User: The target is a DUF4783 domain-containing protein from Bacteroidota.

Target sequence: MSCFSSEANPTQAIGDSMRLGEAKRLASYFDANLELRIDPVGVDYPSVRASQAELIMRSFFKKFPPRHFQPSDQGLTPHLRYATGTYWSGSQAFRVNVLMRQTAPGRYRIHSIQVNE

Starting minibinder sequence: MTVPEALARFHSVWKQLEEIRALLARMRAAAGRGVSPEAIRRTERRIERLAEQLEEAFRQIFEAQREASQ

Backbone model:
């Protein structure tokens, strides 16, 4: 039953968190510091602490409640993962890019989040 | 640079990095059996350079997307 272990897909877990607008859940996948660039709310931090990034994401989800988000992997290696998808809020659409790096075997942390209008 | 061009560049660098990391792993496993420490060090430096290029390419995706959405 090796298919059962695929439930540890970090892209799906991040997608679920964002789809539900759950900032604390999403932040549990943050690296200690991450790049956070969110054009719709004017955020452009090359590096920000996870605790501050959580607050920023909570504000983003409040202003732009998620209607739909289904990210797909665009690059997978043992050390890095890259995922992208379209985040819908009302009639608005934002392009989301997420870069994740491996911090332990089978464990990935968010290194960067980019959200474009 | 267009968004498709930036993505293609990012994926190209990503592929090269993965290939060279696989090569380094094989070289390290063969250390002392015909693979010199010098060859290993050269390969390590290639990886460092590619990693820097990857981060730059990822930043260029954001810039291209920003320009397209202006």
């Amino acid at each position: 039953m090796s298919c059962f272990s695929s439930e540890a897909n970090p892209t799906q877990a991040i997608g679920d968190s964002m789809r539900l607008g759950e900032a604390k859940r999403l932040a549990s996948y943050f690296d200690a510091n991450l790049e956070l660039r969110i054009d719709p709310v004017g955020v452009d931090y090359p590096s920000v602490r996870a605790s501050q990034a959580e607050l920023i994401m909570r504000s983003f989800f409040k202003k732009f409640p998620p209607r739909h988000f289904q990210p797909s992997d665009q690059g997978l290696t043992p050390h890095l993962r890259y995922a992208t998808g379209t985040y819908w809020s009302g009639s608005q659409a934002f392009r989301v890019n997420v870069l994740m790096r491996q911090t332990a075997p089978g464990r990935y942390r968010i290194h960067s989040i980019q959200v474009n209008e | 640079m267009t968004v498709p061009e930036a993505l293609a560049r990012f994926h190209s660098v990503w592929k090269q990095l993965e290939e060279i990391r696989a090569l380094l792993a094989r070289m390290r496993a063969a250390a002392g059996r015909g693979v010199s420490p010098e060859a290993i060090r050269r390969t390590e430096r290639r990886i460092e350079r590619l990693a820097e290029q990857l981060e730059e390419a990822f930043r260029q995706i954001f810039e291209a997307q920003r320009e397209a959405s202006q």

Reply: Every structure and every change in binding discussed here is computed, not measured.

User: What is your verdict on F to H at position 58 of the binder?

Reply: Unfavourable; predicted binding goes down. This replacement in helix 2 exchanges a hydrophobic ring for a smaller, more polar one. Neither design is placed reliably on the target, so contacts cannot explain the difference. The starting design remains the current lead.

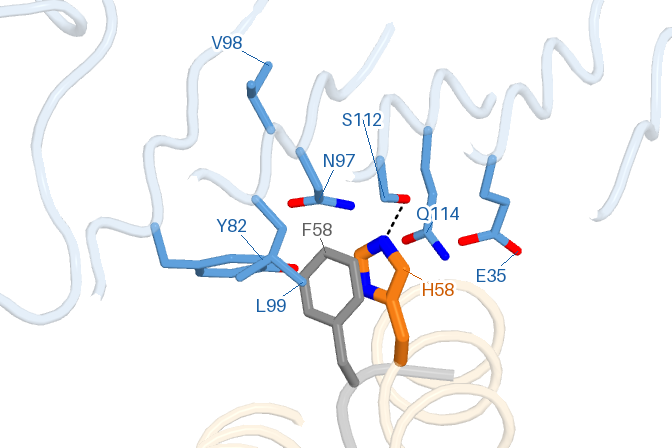
F to H at position 58, with the old side chain in gray, the new one in orange, and target residues including N97, L99 and Q114 in blue. Only one of the repeated predictions is pictured each time, with dashes for its possible hydrogen bonds; the text goes by what most predictions agree on, which may be fewer bonds.

User: What is the expected effect of F to M at position 58?

Reply: It is expected to diminish binding. Methionine keeps the hydrophobic character but trades a flat ring for a flexible chain. With the docking uncertain both before and after, no particular contact can be blamed, and F58 stays.

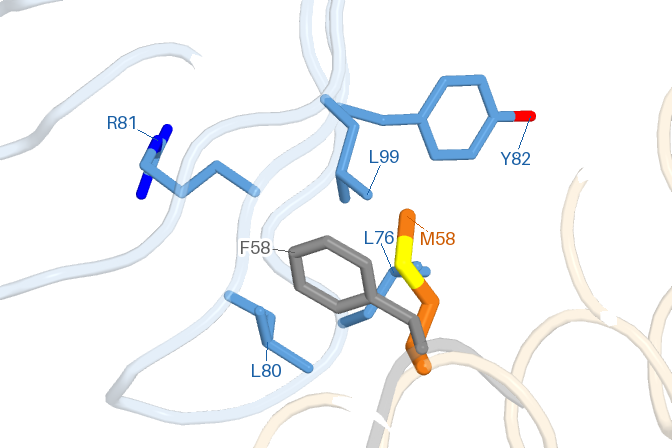
F to M at position 58, with the old binder laid onto the new pose near target L76, L80, Y82 and L99.

User: Would F to Q at position 58 strengthen the binder's grip?

Reply: No, it weakens the predicted grip. Glutamine puts a polar amide where the ring was, but there is still no dependable picture of the complex to interpret. The starting design is kept.

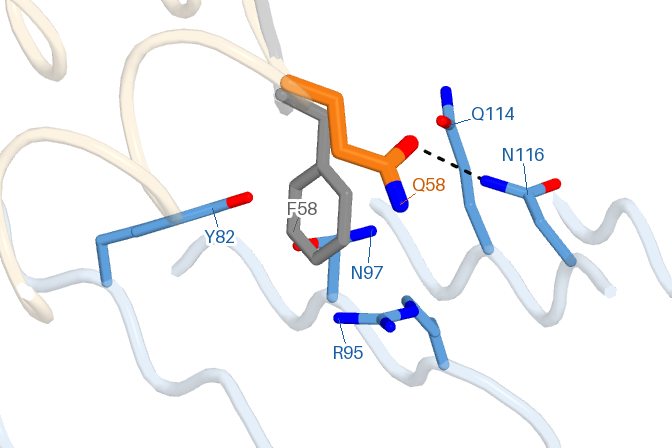
F to Q at position 58, with the old binder superposed on the new pose beside target Y82, R95, N97 and Q114.

User: Does A to D at position 51 reduce the binder's affinity?

Reply: No, it raises predicted affinity greatly. With alanine at this helix 2 position, the binder has no reliable placement. With aspartate it settles onto the target, and D51 forms a salt bridge with target R101. A negative charge facing that arginine plausibly helps fix the helix in place, as a methyl group cannot. This variant becomes the current lead.

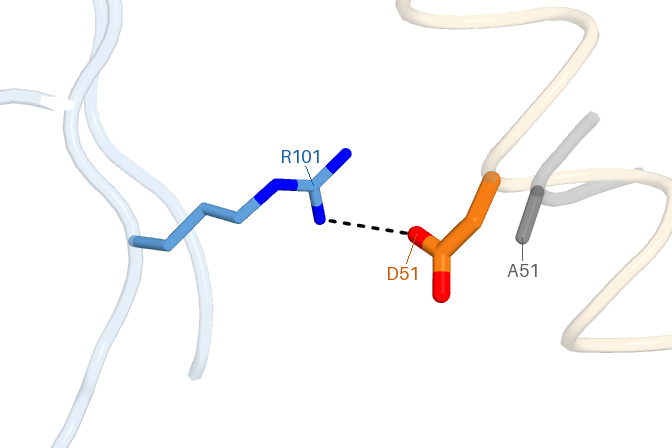
A to D at position 51, shown with target R101.

User: True or false: with D51 in place, F to M at position 58 makes the binder weaker.

Reply: True, it is predicted to become weaker. In the current lead, F58 rests against target N97, V98, L99, S112 and Q114, a patch of strand residues. M58 instead meets target L80, R101 and H111, and the binder sits differently. This suggests that the flat ring holds the helix on its patch better than a flexible chain does. F58 is retained.

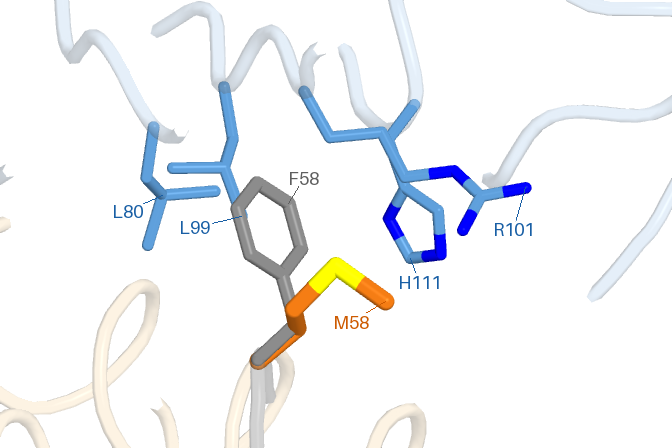
F to M at position 58, with the old binder laid onto the new pose beside target L80, L99, R101 and H111.

User: Determine whether binding rises after E to Q at position 18.

Reply: No, predicted binding stays about flat. E18, in binder helix 1, lies against target T77. Q18 keeps that contact and adds a hydrogen bond to the same threonine. Such a bond may do little more than replace one to water, which would explain the lack of benefit. The replacement is not carried forward.

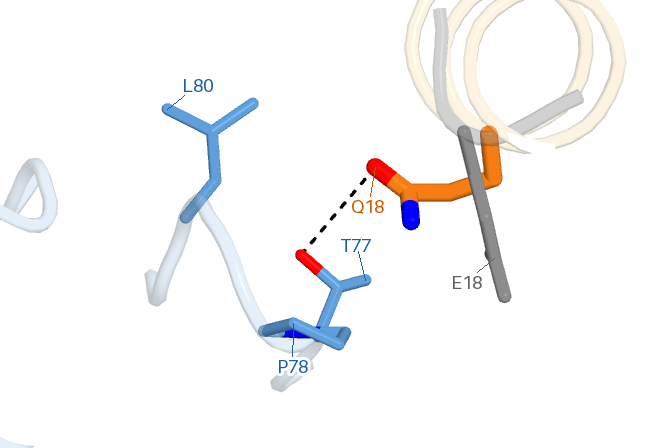
E to Q at position 18, shown with target T77, P78 and L80.

User: What verdict would you give F to W at position 62?

Reply: Neutral; computed binding is essentially unchanged. F62, in binder helix 2, touches target R37, D39, Q114 and N116, with a backbone hydrogen bond to N116. W62 keeps all of this except the D39 contact and adds a hydrogen bond to N116, while binder R66 comes against target D39 and N116. The larger ring seems to be accommodated without a net advantage, so the current lead stands.

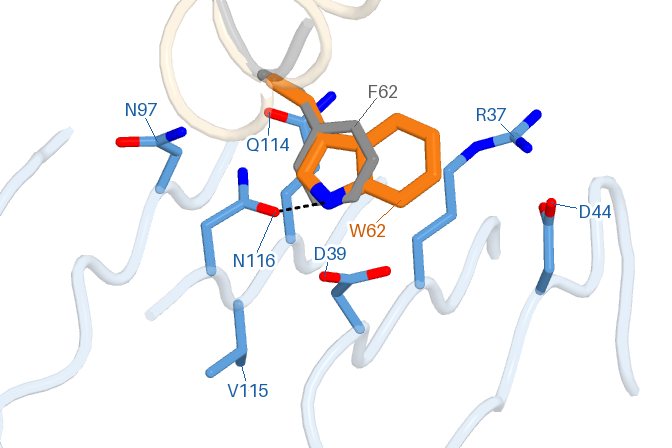
F to W at position 62, among target residues including R37, D39, Q114 and N116.

User: In short, what should I expect from I to Y at position 61?

Reply: It is expected to diminish binding sharply. I61, in binder helix 2, only grazes target N97, whereas Y61 presses against it. Elsewhere, binder E18 gains a hydrogen bond to target T77, but binder H11 loses its hydrogen bond to target D73, and binder Q65 loses its packing against target N116. The bulky ring may make its own contact at the expense of more useful ones. I61 stays.

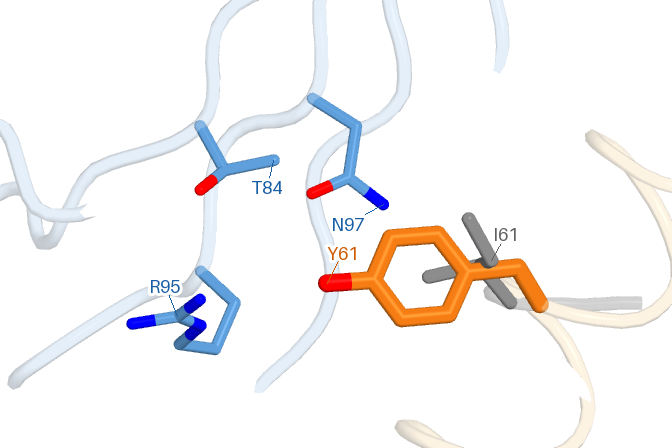
I to Y at position 61, shown with target T84, R95 and N97.

User: Would F to M at position 62 tighten the binder's hold?

Reply: No, the modelled hold becomes far weaker. F62 sits against target R37, D39, Q114 and N116, but with M62 the binder can no longer be placed with confidence. A long, flexible hydrophobic chain may suit these polar surroundings poorly, though there are no trustworthy new contacts to check that against. The variant is set aside.

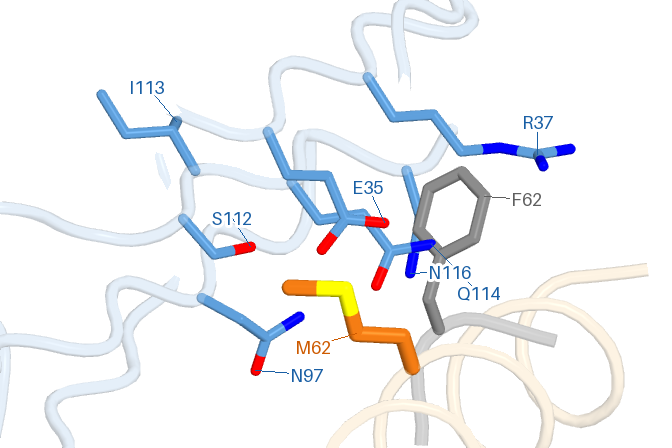
F to M at position 62, among target residues including E35, R37, Q114 and N116.

User: Does D to Y at position 51 reduce affinity for the target?

Reply: Yes, it reduces predicted affinity. The salt bridge from binder D51 to target R101 gives way to tyrosine packing against target L80 and R101. Binder R21 also gains a hydrogen bond to target H79, and binder S69 reaches target E117. These additions apparently do not make up for losing the carboxylate, so the current lead keeps D51.

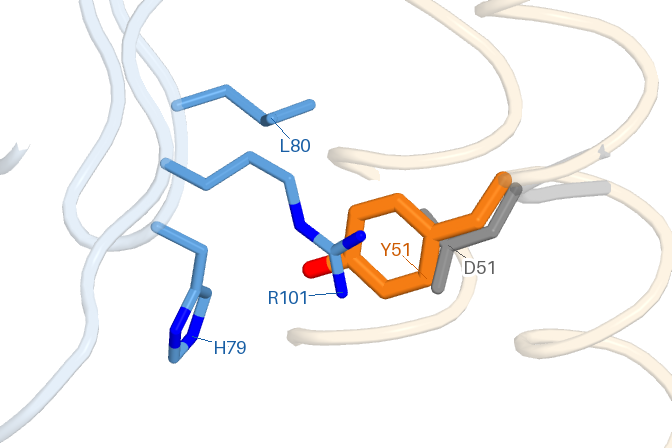
D to Y at position 51, shown with target H79, L80 and R101.

User: True or false: F to G at position 62 makes the binder weaker.

Reply: False, it is predicted to become stronger. The ring's packing against target R37, D39, Q114 and N116 goes, as does the backbone hydrogen bond, and G62 merely brushes target N97, Q114 and N116. Binder R59 leaves the like charge of target R37 and meets target E35. On the other hand, binder R66 now lies against R37, and binder Q65 loses its packing on target N116.

Glycine usually costs helix stability, but here the freed space may let neighbouring side chains settle better. The mixed contact changes leave that explanation tentative. This variant, carrying D51 and G62, becomes the current lead.

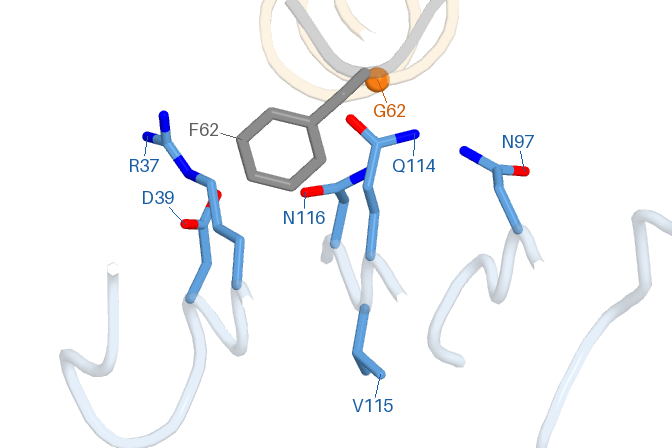
F to G at position 62, among target residues including R37, N97, Q114 and N116.

User: Determine whether binding rises after F to Q at position 10.

Reply: No, it is predicted to fall steeply. F10, in binder helix 1, leans on target Y82, and with Q10 the docking becomes uncertain. A polar amide probably cannot stand in for the contact between aromatic rings. F10 is kept.

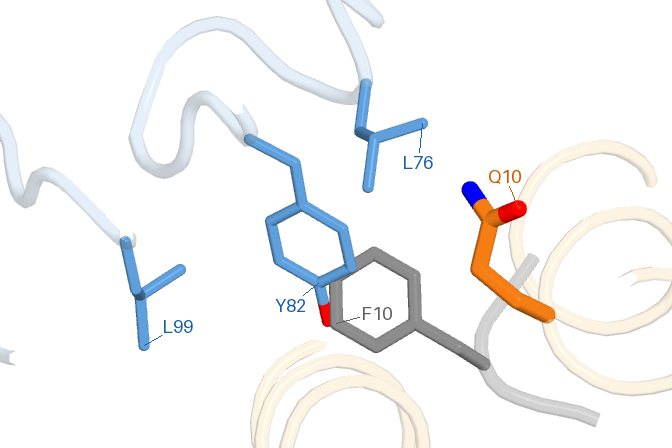
F to Q at position 10, shown with target L76, Y82 and L99.

User: How would you judge F to D at position 58?

Reply: Very unfavourable; predicted binding drops a long way. In the current lead, F58 covers target N97, V98, L99, S112 and Q114 and has a backbone hydrogen bond to Q114. D58 leaves the binder without a reliable placement. Aspartate is likely too short to cover this uncharged patch, and burying its charge would be costly. The current lead is unchanged.

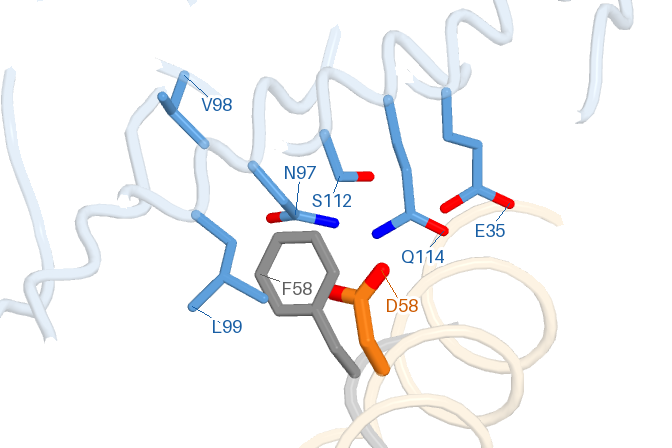
F to D at position 58, with the variant laid onto the earlier design's pose near target N97, L99, S112 and Q114.

User: What is the expected effect of F to L at position 58?

Reply: It is expected to diminish binding greatly. Binder F58 has a defined seat around target L99 and Q114, while the L58 variant has no convincing one. Since leucine and methionine both fall short, hydrophobicity alone seems insufficient, and the size and flatness of the phenyl ring probably matter. F58 stays.

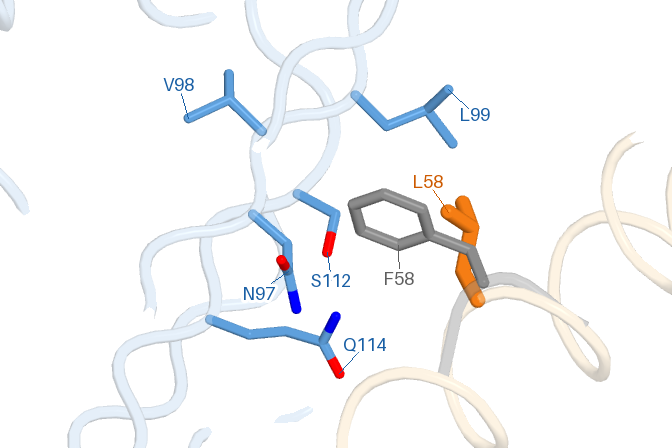
F to L at position 58, with the variant superposed on the earlier design's pose beside target N97, V98, L99, S112 and Q114.

User: Would L to I at position 7 strengthen the grip?

Reply: No, it weakens the predicted grip. At this position in binder helix 1, both side chains only skim target D73, so the contacts do not explain the result. Isoleucine branches close to the backbone and generally suits helices less well, which might contribute. L7 is retained.

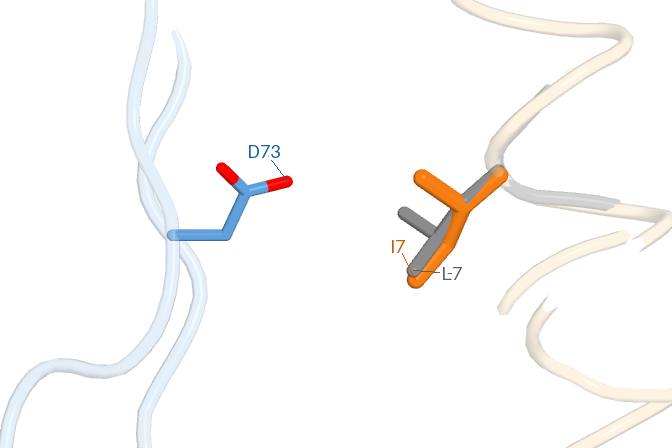
L to I at position 7, shown with target D73.

User: Does Q to L at position 65 reduce the binder's affinity?

Reply: Yes, it reduces computed affinity severely. Q65, in binder helix 2, lies along target R95 and hydrogen bonds to target N97 and N116. With L65, no dependable complex emerges. Leucine's side chain cannot form those bonds, which is a likely reason for the loss. The current lead keeps Q65.

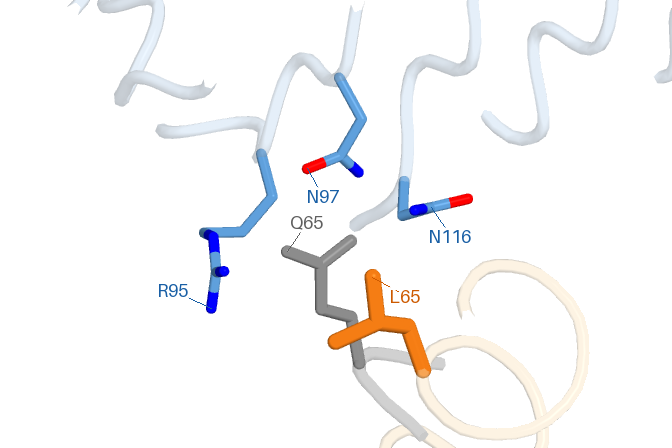
Q to L at position 65, shown with target R95, N97 and N116.

User: True or false: Q to E at position 65 weakens binding.

Reply: True, predicted binding is weaker. E65 preserves glutamine's packing on target R95 and hydrogen bonding to target N97 and N116, and even adds a salt bridge to R95. Binder W14, E18 and F58 gain contacts with target T77, H79 and Y82, respectively. However, binder H11 loses its hydrogen bonds to target D73 and Y82, along with its packing on Y82. Those losses, or the cost of partly burying a charge, may outweigh the gains. The variant is not kept.

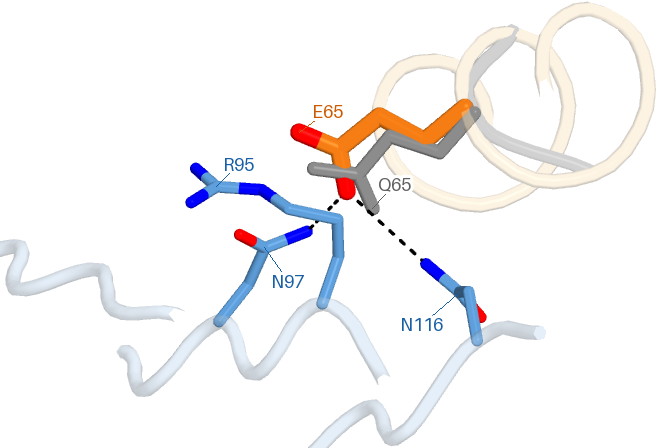
Q to E at position 65, shown with target R95, N97 and N116.

User: Determine whether binding rises after Q to R at position 65.

Reply: No, modelled binding falls sharply. Where binder Q65 links target N97 and N116, R65 leaves the whole placement in doubt. Arginine is longer and would bring a positive charge near target R95, so crowding and repulsion are both plausible causes. Q65 stays.

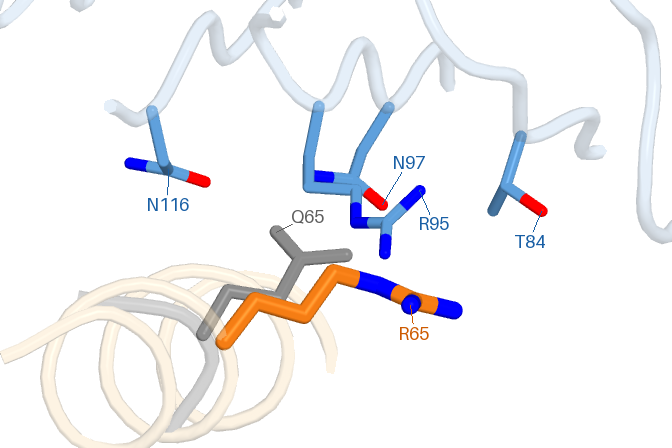
Q to R at position 65, shown with target T84, R95, N97 and N116.

User: What is your verdict on R to H at position 21?

Reply: Very favourable; predicted binding goes up by a large margin. R21, in binder helix 1, touches target H79 but sits near the like charge of target R101. The shorter, mostly neutral H21 nestles against target loop residues P78 and H79, probably relieving repulsion while fitting the loop better.

Binder D51 shifts too, trading its salt bridge with target R101 for a hydrogen bond to target H79 and contact with target L80. Packing is lost between binder H11 and target Y82, and between binder E18 and target T77. This variant becomes the current lead.

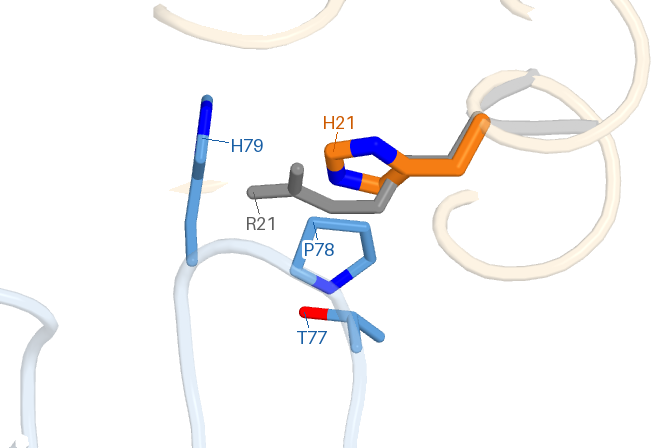
R to H at position 21, with the old binder laid onto the new pose beside target T77, P78 and H79.

User: Which design ranks best overall?

Reply: It is the one combining A to D at position 51, F to G at position 62 and R to H at position 21. It is predicted to bind far better than the starting design, and its interface is modelled with confidence.

Final sequence: MTVPEALARFHSVWKQLEEIHALLARMRAAAGRGVSPEAIRRTERRIERLDEQLEEAFRQIGEAQREASQ

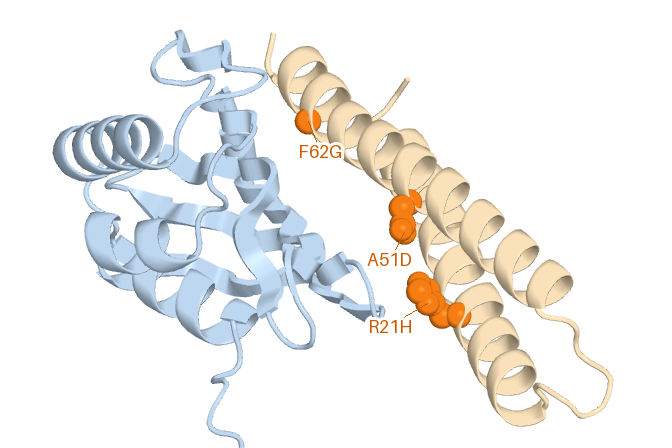
The whole final complex, with the target in pale blue, the binder in pale orange and the side chains that differ from the start as orange spheres.

User: What does this target want from a binder?

Reply: The predictions favour aromatic side chains laid across the target's strands. Binder F58 covers the patch around target L99 and Q114 and outranks every alternative tried, while binder F10 meets target Y82. Binder W14 spreads over target G75 to T77 and L80 to Y82, and binder L54 touches target L80, though no variant tests either position.

Around this core, they favour well-matched polar groups: glutamine at binder position 65 for target N97 and N116, aspartate at 51 near target H79 and R101, and histidine at 21 against target P78 and H79. In the final model, binder H11 also hydrogen bonds to target D73 and Y82, and binder E55 and R59 form salt bridges with target R101 and E35, respectively. At binder position 62, glycine ranks best of the residues tried.

The predictions disfavour arginine at binder positions 21 and 65, both near target arginines, as well as losing the phenyl ring at 10 or 58. They also count against isoleucine at 7, tyrosine at 51 or 61, methionine at 62, and leucine or glutamate at 65. An added hydrogen bond or salt bridge does not ensure better predicted binding, so each new contact should be weighed against what the rest of the interface gives up.